# Substitutions in a minibinder against acylphosphatase

The target is an acylphosphatase from the Terrabacteria group.

Target sequence: MKRRIVALVSGRVQGVGYRAFARKHAVELGLAGYAENLPDGRVEVVAEGPEDALEHFLHFLRQGPRLSRVESVEVQWSDPVGLEGFHVY

Starting binder sequence: SIENFSDEELKKLRNEYGLDYYLEFVEDFGKEVAKEMSAEEIKFLVIDLRKLEKKNPEKYKKLMEEFKKEQ

The two are predicted to dock like this:
């Protein structure tokens, strides 16, 4: 069953390779969506795919790359809109 | 430093992801940290840090000091 998440990632998460980290794991899990730096310092990550793959993806989002310090990940679940590919903005 | 890479490793890095990003990263963070990151993660990090250094050198310095303390 395909689902959609919107994750808002807070902490030391910009300038640490977070968006590329998210893309790498999304591609490995077969997810579509994007990762985008927000003006307020957070990273927005949107992903669509199987619910179990999204749960594994959230685990990676809470970890972040080596130089990050993830303080929180706020998650909203919804129905997919049919995104294709995983992009970095 | 660059002297620790084989010629084949350097050629591979130049061909796939741009040697300049990797070498700049390793100079600041070392090869051991680089091994824990993908080439794409390193590229985006270096690009973002270059932008930060130009826009706000004081914030850049504080951030780099935080990285050093955590290494």

All structures and binding effects are computational predictions, with no experimental measurement behind them.

## Glu41Tyr and Gln71His

Glu41Tyr with Gln71His in the binder is expected to lower affinity sharply. Binder Glu41 originally rests against target Ala20 and Phe21, while the terminal Gln71 has no stable partner. The candidate cannot be placed reliably on the target, so the cause is unresolved, and the starting design remains the parent sequence.

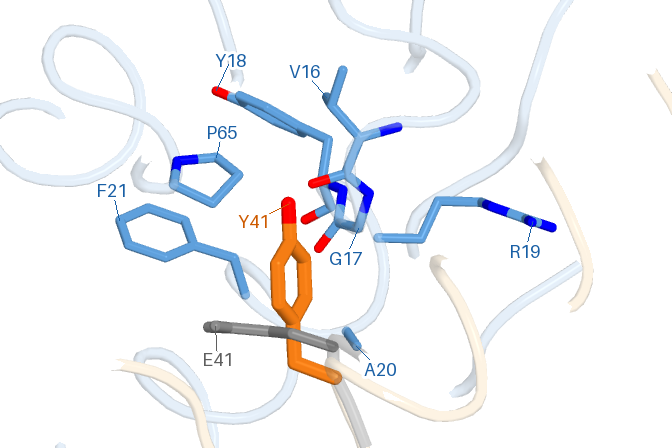
Glu41Tyr overlaid on the parent pose, with the old side chain gray, the new one orange, and target residues including Ala20 and Phe21 blue. Here and below, any dashes link polar atoms that lie close in one sampled model; some don't hold up in repeat predictions, and the text doesn't count them.

## Glu36Asp and Glu66Asp

Per the model, Glu36Asp with Glu66Asp probably lowers affinity. Binder Glu36 and Glu66 form salt bridges with target Arg66 and Arg12, respectively. Aspartate keeps the charge but is a methylene shorter and may reach less well, although no dependable pose confirms this. The pair is dropped.

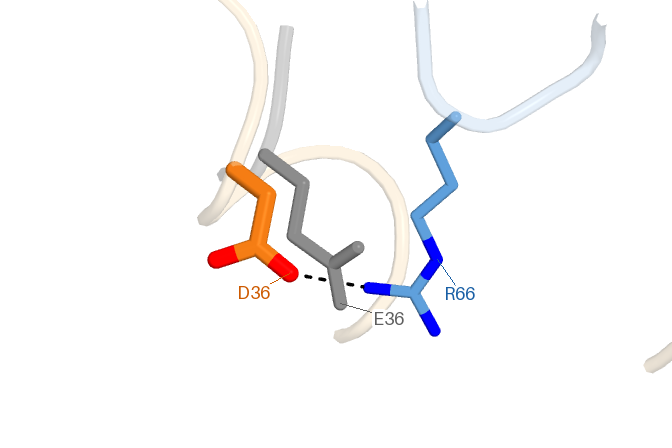
Glu36Asp beside target Arg66.

## Leu45Ile and Leu63Val

Leu45Ile with Leu63Val may render the binder less potent than the parent sequence in predicted binding. Binder Leu45 lies against target Val16, and binder Leu63 against target Arg12. Both replacements are β-branched and could fit differently, but the candidate's placement is too uncertain to tell. Neither is kept.

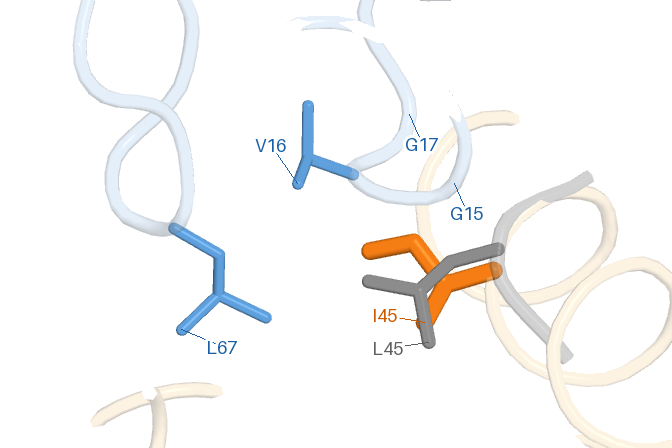
Leu45Ile near target Gly15, Val16, Gly17 and Leu67.

## Leu49Ala and Phe67Tyr

The Leu49Ala and Phe67Tyr substitutions greatly reduce predicted affinity and are discarded. Binder Leu49 only grazes target Gly15, whereas binder Phe67 sits against target Arg12, Val16 and Leu67. An added hydroxyl may suit this largely nonpolar patch poorly, but no reliable pose emerges and the two effects cannot be separated.

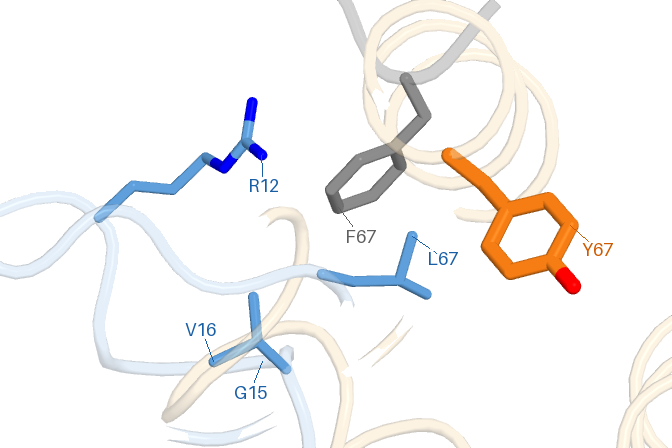
Phe67Tyr overlaid on the parent pose, near target Arg12, Val16 and Leu67.

## Leu49Asn

If Leu49Asn is made in this binder, predicted binding goes up. The marginal contact of leucine with target Gly15 becomes a hydrogen bond to that residue's backbone, and binder Glu41 gains a salt bridge with target Lys24. Glycine leaves its backbone accessible, which plausibly favors a polar amide here. This candidate becomes the parent sequence.

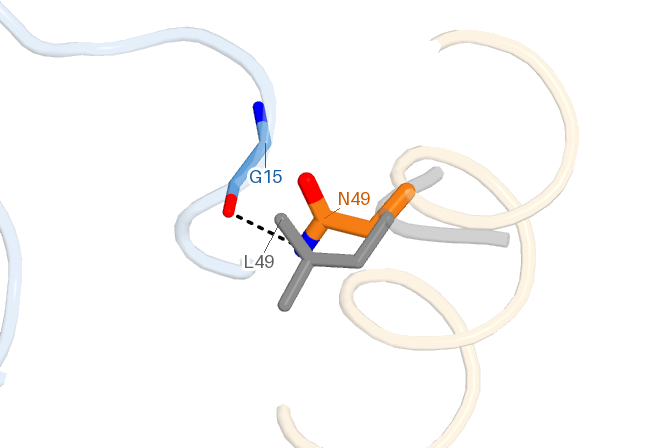
Leu49Asn beside target Gly15.

## Lys59Glu and Glu70Asn

Lys59Glu with Glu70Asn is expected to lower affinity substantially. Binder Lys59 has no persistent target contact, but binder Glu70 forms salt bridges with target Arg12 and Arg69. Removing that charge is a likely cause, though the candidate lacks a trustworthy pose and Lys59Glu may contribute. The parent sequence stands.

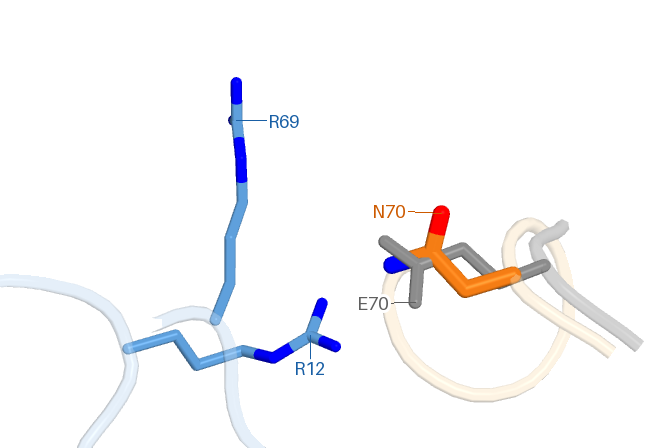
Glu70Asn with target Arg12 and Arg69.

## Glu41Leu and Phe44Lys

Per the model, Glu41Leu with Phe44Lys probably causes a large drop in affinity. Binder Glu41 touches target Ala20 and Phe21 and pairs with Lys24, while binder Phe44 contacts target Ala20 and Val88. Leucine cannot keep the salt bridge, and lysine would bring positive charge near target Arg19. Without a credible pose these explanations remain inferences, and the pair is rejected.

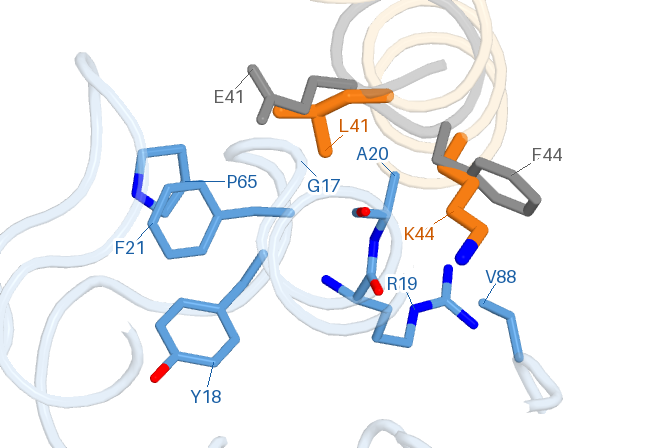
Glu41Leu and Phe44Lys overlaid on the parent pose, near target Arg19, Ala20, Phe21 and Val88.

## Phe29Trp and Phe67Tyr

Phe29Trp with Phe67Tyr may leave the binder far less potent in modelled binding. Both phenylalanines lean on target Leu67, and larger rings might crowd it, although the complex is not predicted with confidence. Phe67Tyr again accompanies a large loss without being tested alone. Neither substitution is retained.

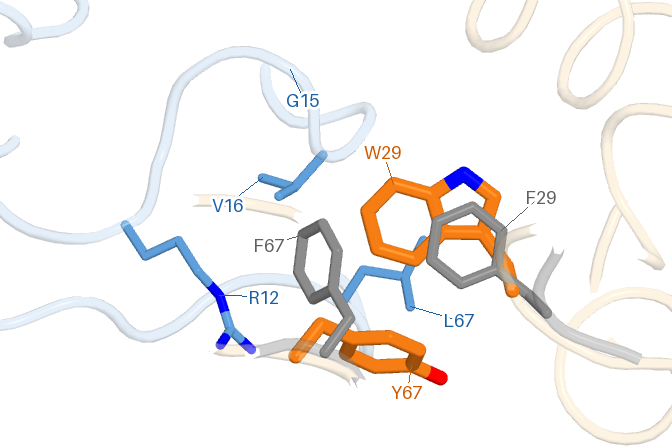
Phe29Trp and Phe67Tyr near target Arg12, Val16 and Leu67.

## Glu40Trp

The Glu40Trp substitution strongly reduces predicted affinity and is not kept. A salt bridge with target Arg23 gives way to packing against target Ala20 and Arg23. Binder Phe44, Lys59 and Leu63 gain contacts, but binder Met37 loses target Arg66 and Leu67, and binder Glu41 loses target Ala20. The bulky ring appears to shift the interface at a cost the new contacts do not repay.

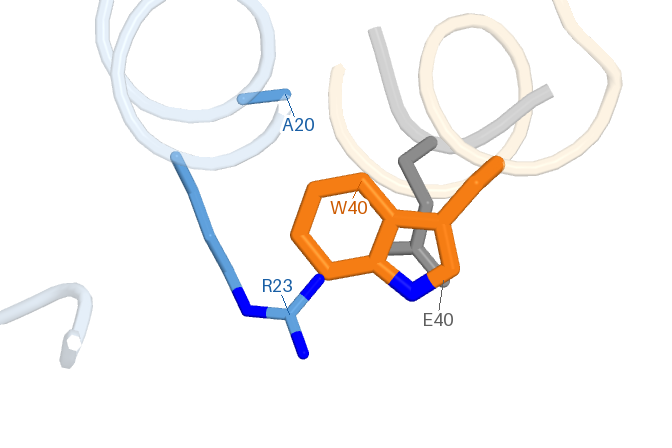
Glu40Trp with target Ala20 and Arg23.

## Phe44Glu and Leu45Val

If Phe44Glu and Leu45Val are made together, computed binding goes up. Where binder Phe44 lies on target Ala20 and Val88, Glu44 settles against target Gly17, Arg19 and Ala20. It forms hydrogen bonds to the backbone of target Tyr18, Arg19 and Ala20, and a salt bridge with Arg19. These residues begin a helix, where free backbone NH groups typically suit a carboxylate.

Binder Val45 keeps the contact with target Val16 and exchanges target Gly15 for Leu67. Binder Val33 gains contact with target Arg66, while binder Asn49 loses its hydrogen bond. The individual contributions are not separable, and both substitutions enter the parent sequence.

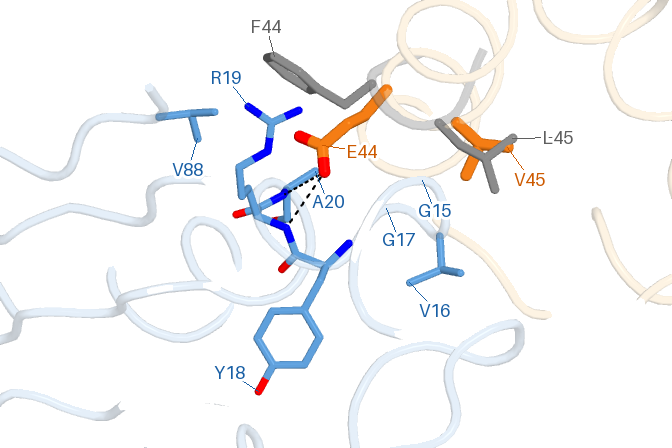
Phe44Glu and Leu45Val with target Gly15 through Ala20 and Val88.

## Phe29Glu and Phe67Ile

Phe29Glu with Phe67Ile is expected to lower affinity severely. The candidate removes both of these aromatic rings from target Leu67 and would put a charge beside that hydrophobic side chain. This may explain the loss, but no binding mode is well defined. The parent sequence is unchanged.

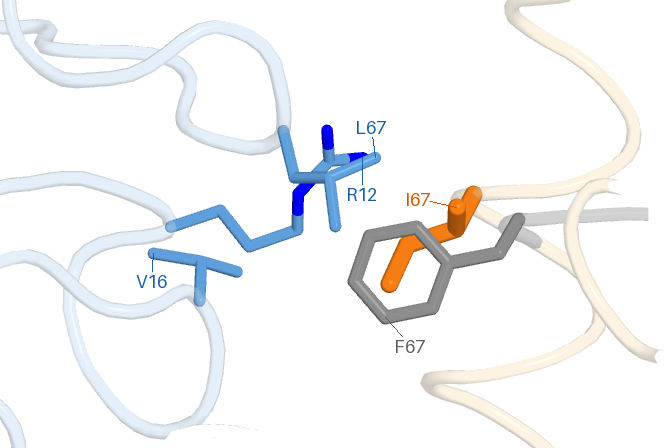
Phe67Ile near target Arg12, Val16 and Leu67.

## Glu41Tyr

Per the model, Glu41Tyr alone probably lowers affinity by a wide margin. Binder residue 41 leaves target Ala20, Phe21 and Lys24 for Val16, Gly17, Pro65 and Leu67, with a hydrogen bond to the Val16 backbone. Binder Glu40, Asp48 and Asn49 gain contacts, but binder Val33 loses target Arg66 and Leu67, and binder Glu36 no longer lies against Arg66. The lost Lys24 salt bridge and disturbed packing seem to outweigh the gains, so Glu41 stays.

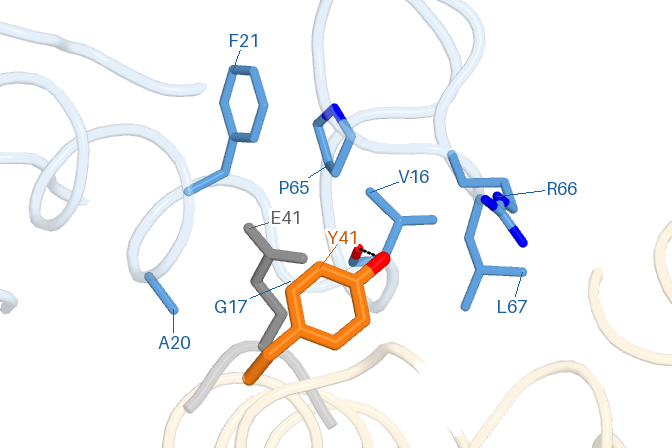
Glu41Tyr among target Val16, Gly17, Ala20, Phe21, Pro65 and Leu67.

## Glu66Arg and Phe67Trp

Glu66Arg with Phe67Trp may make the binder much less potent in predicted binding. The new arginine loses the salt bridge to target Arg12 and finds no steady partner. Tryptophan retains target Leu67 but not Arg12 or Val16. Binder Leu63 also loses target Arg12, and binder Glu70 its bridge to target Arg69. Charge repulsion and added bulk are both plausible causes, and the candidate is set aside.

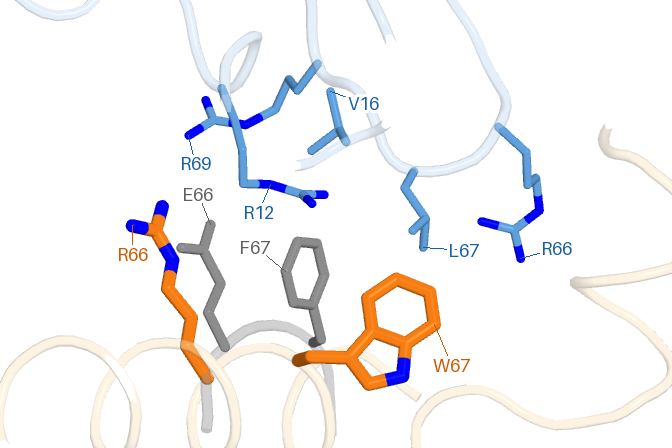
Glu66Arg and Phe67Trp near target Arg12, Val16, Leu67 and Arg69.

## Lys31Glu and Phe67Leu

The Lys31Glu and Phe67Leu substitutions enhance predicted affinity. Binder residue 31 has no stable target contact in either form. The new leucine keeps target Arg12 but gives up target Val16 and Leu67, and binder Glu66 loses its salt bridge to Arg12. The contacts do not explain the improvement. Both substitutions are carried forward.

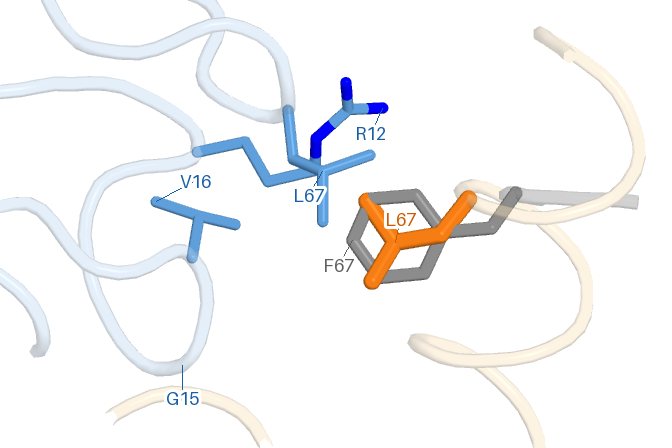
Phe67Leu near target Arg12, Gly15, Val16 and Leu67.

## Leu63Glu and Leu67Glu

If Leu63Glu and Leu67Glu are made in this binder, predicted binding falls steeply. Both leucines rest against target Arg12. Glu67 forms a salt bridge with it instead, Glu63 has no lasting contact, and binder Asp48 gains contact with target Gly15. Nonpolar packing along the arginine may be worth more here than another charge pair. The leucines are retained.

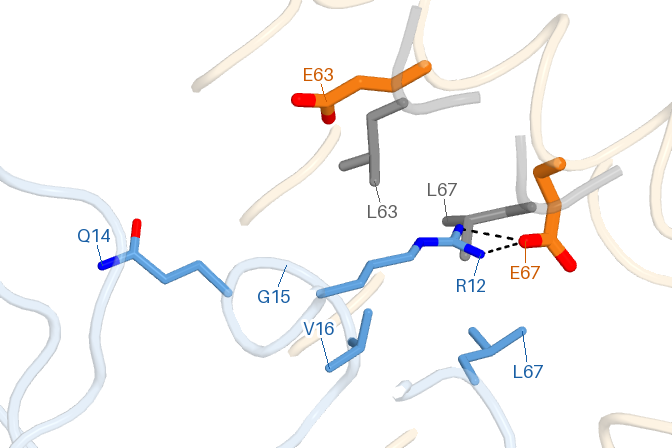
Leu63Glu and Leu67Glu near target Arg12, Gln14, Gly15 and Val16.

## Gln71Trp

Gln71Trp in the binder is expected to lower affinity. In the parent sequence, Gln71 now forms a hydrogen bond to target Arg66, whereas tryptophan lies against target Arg66 and Leu67. Packing at a presumably mobile chain end may not compensate for that bond, and the substitution is dropped.

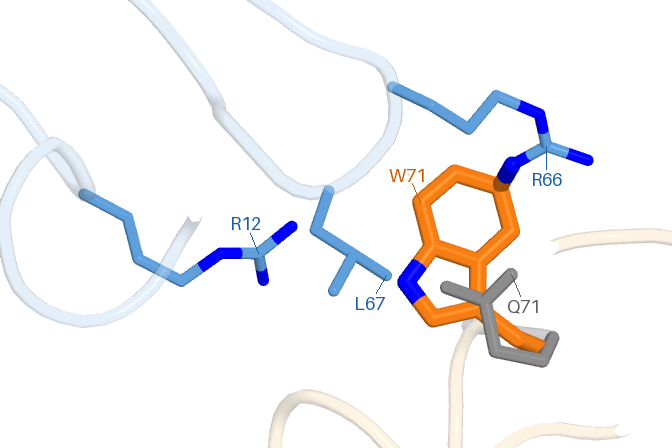
Gln71Trp near target Arg12, Arg66 and Leu67.

## The design with Lys31Glu, Phe44Glu, Leu45Val, Leu49Asn and Phe67Leu

The top-ranked candidate carries these five substitutions. It is predicted to bind far better than the starting design, and its interface is modelled with confidence.

Final binder sequence: SIENFSDEELKKLRNEYGLDYYLEFVEDFGEEVAKEMSAEEIKEVVIDNRKLEKKNPEKYKKLMEELKKEQ

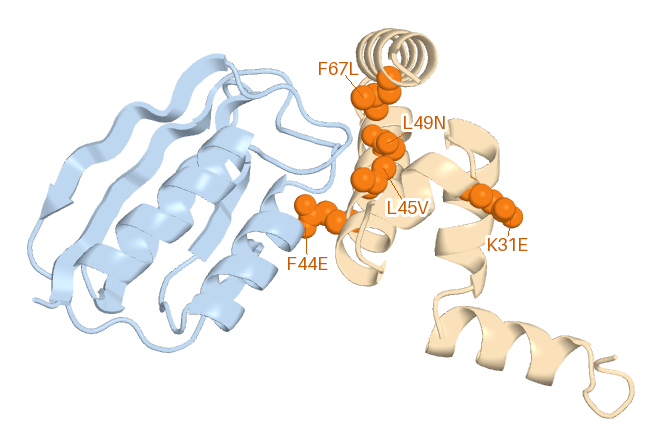
The whole final complex, with the target pale blue, the binder pale orange, and side chains that differ from the start as orange spheres.

## What the predictions favor against this target

The predictions favor acidic side chains facing the target helix that begins at Tyr18. Binder Glu44 engages its backbone and Arg19, binder Asp48 also pairs with Arg19, and binder Glu41 reaches Lys24. Along the target loops, binder Glu36 pairs with Arg66, binder Gln71 hydrogen-bonds to it, and binder Glu70 pairs with Arg12 and Arg69.

Nonpolar packing carries the rest. Binder Phe25, Phe29, Val33, Met37 and Val45 surround target Leu67, with Val45 also touching target Val16, and binder leucines 63 and 67 lie against target Arg12. Asparagine is preferred to leucine at binder position 49, although its hydrogen bond does not persist in the final design.

Single substitutions argue against large aromatics in place of the polar residues at binder positions 40, 41 and 71, even when they add contacts. Paired substitutions suggest, less directly, avoiding positive charge at 44 and 66, loss of charge at 70, acids at 29, 63 and 67, and rings larger than phenylalanine at 29 and 67.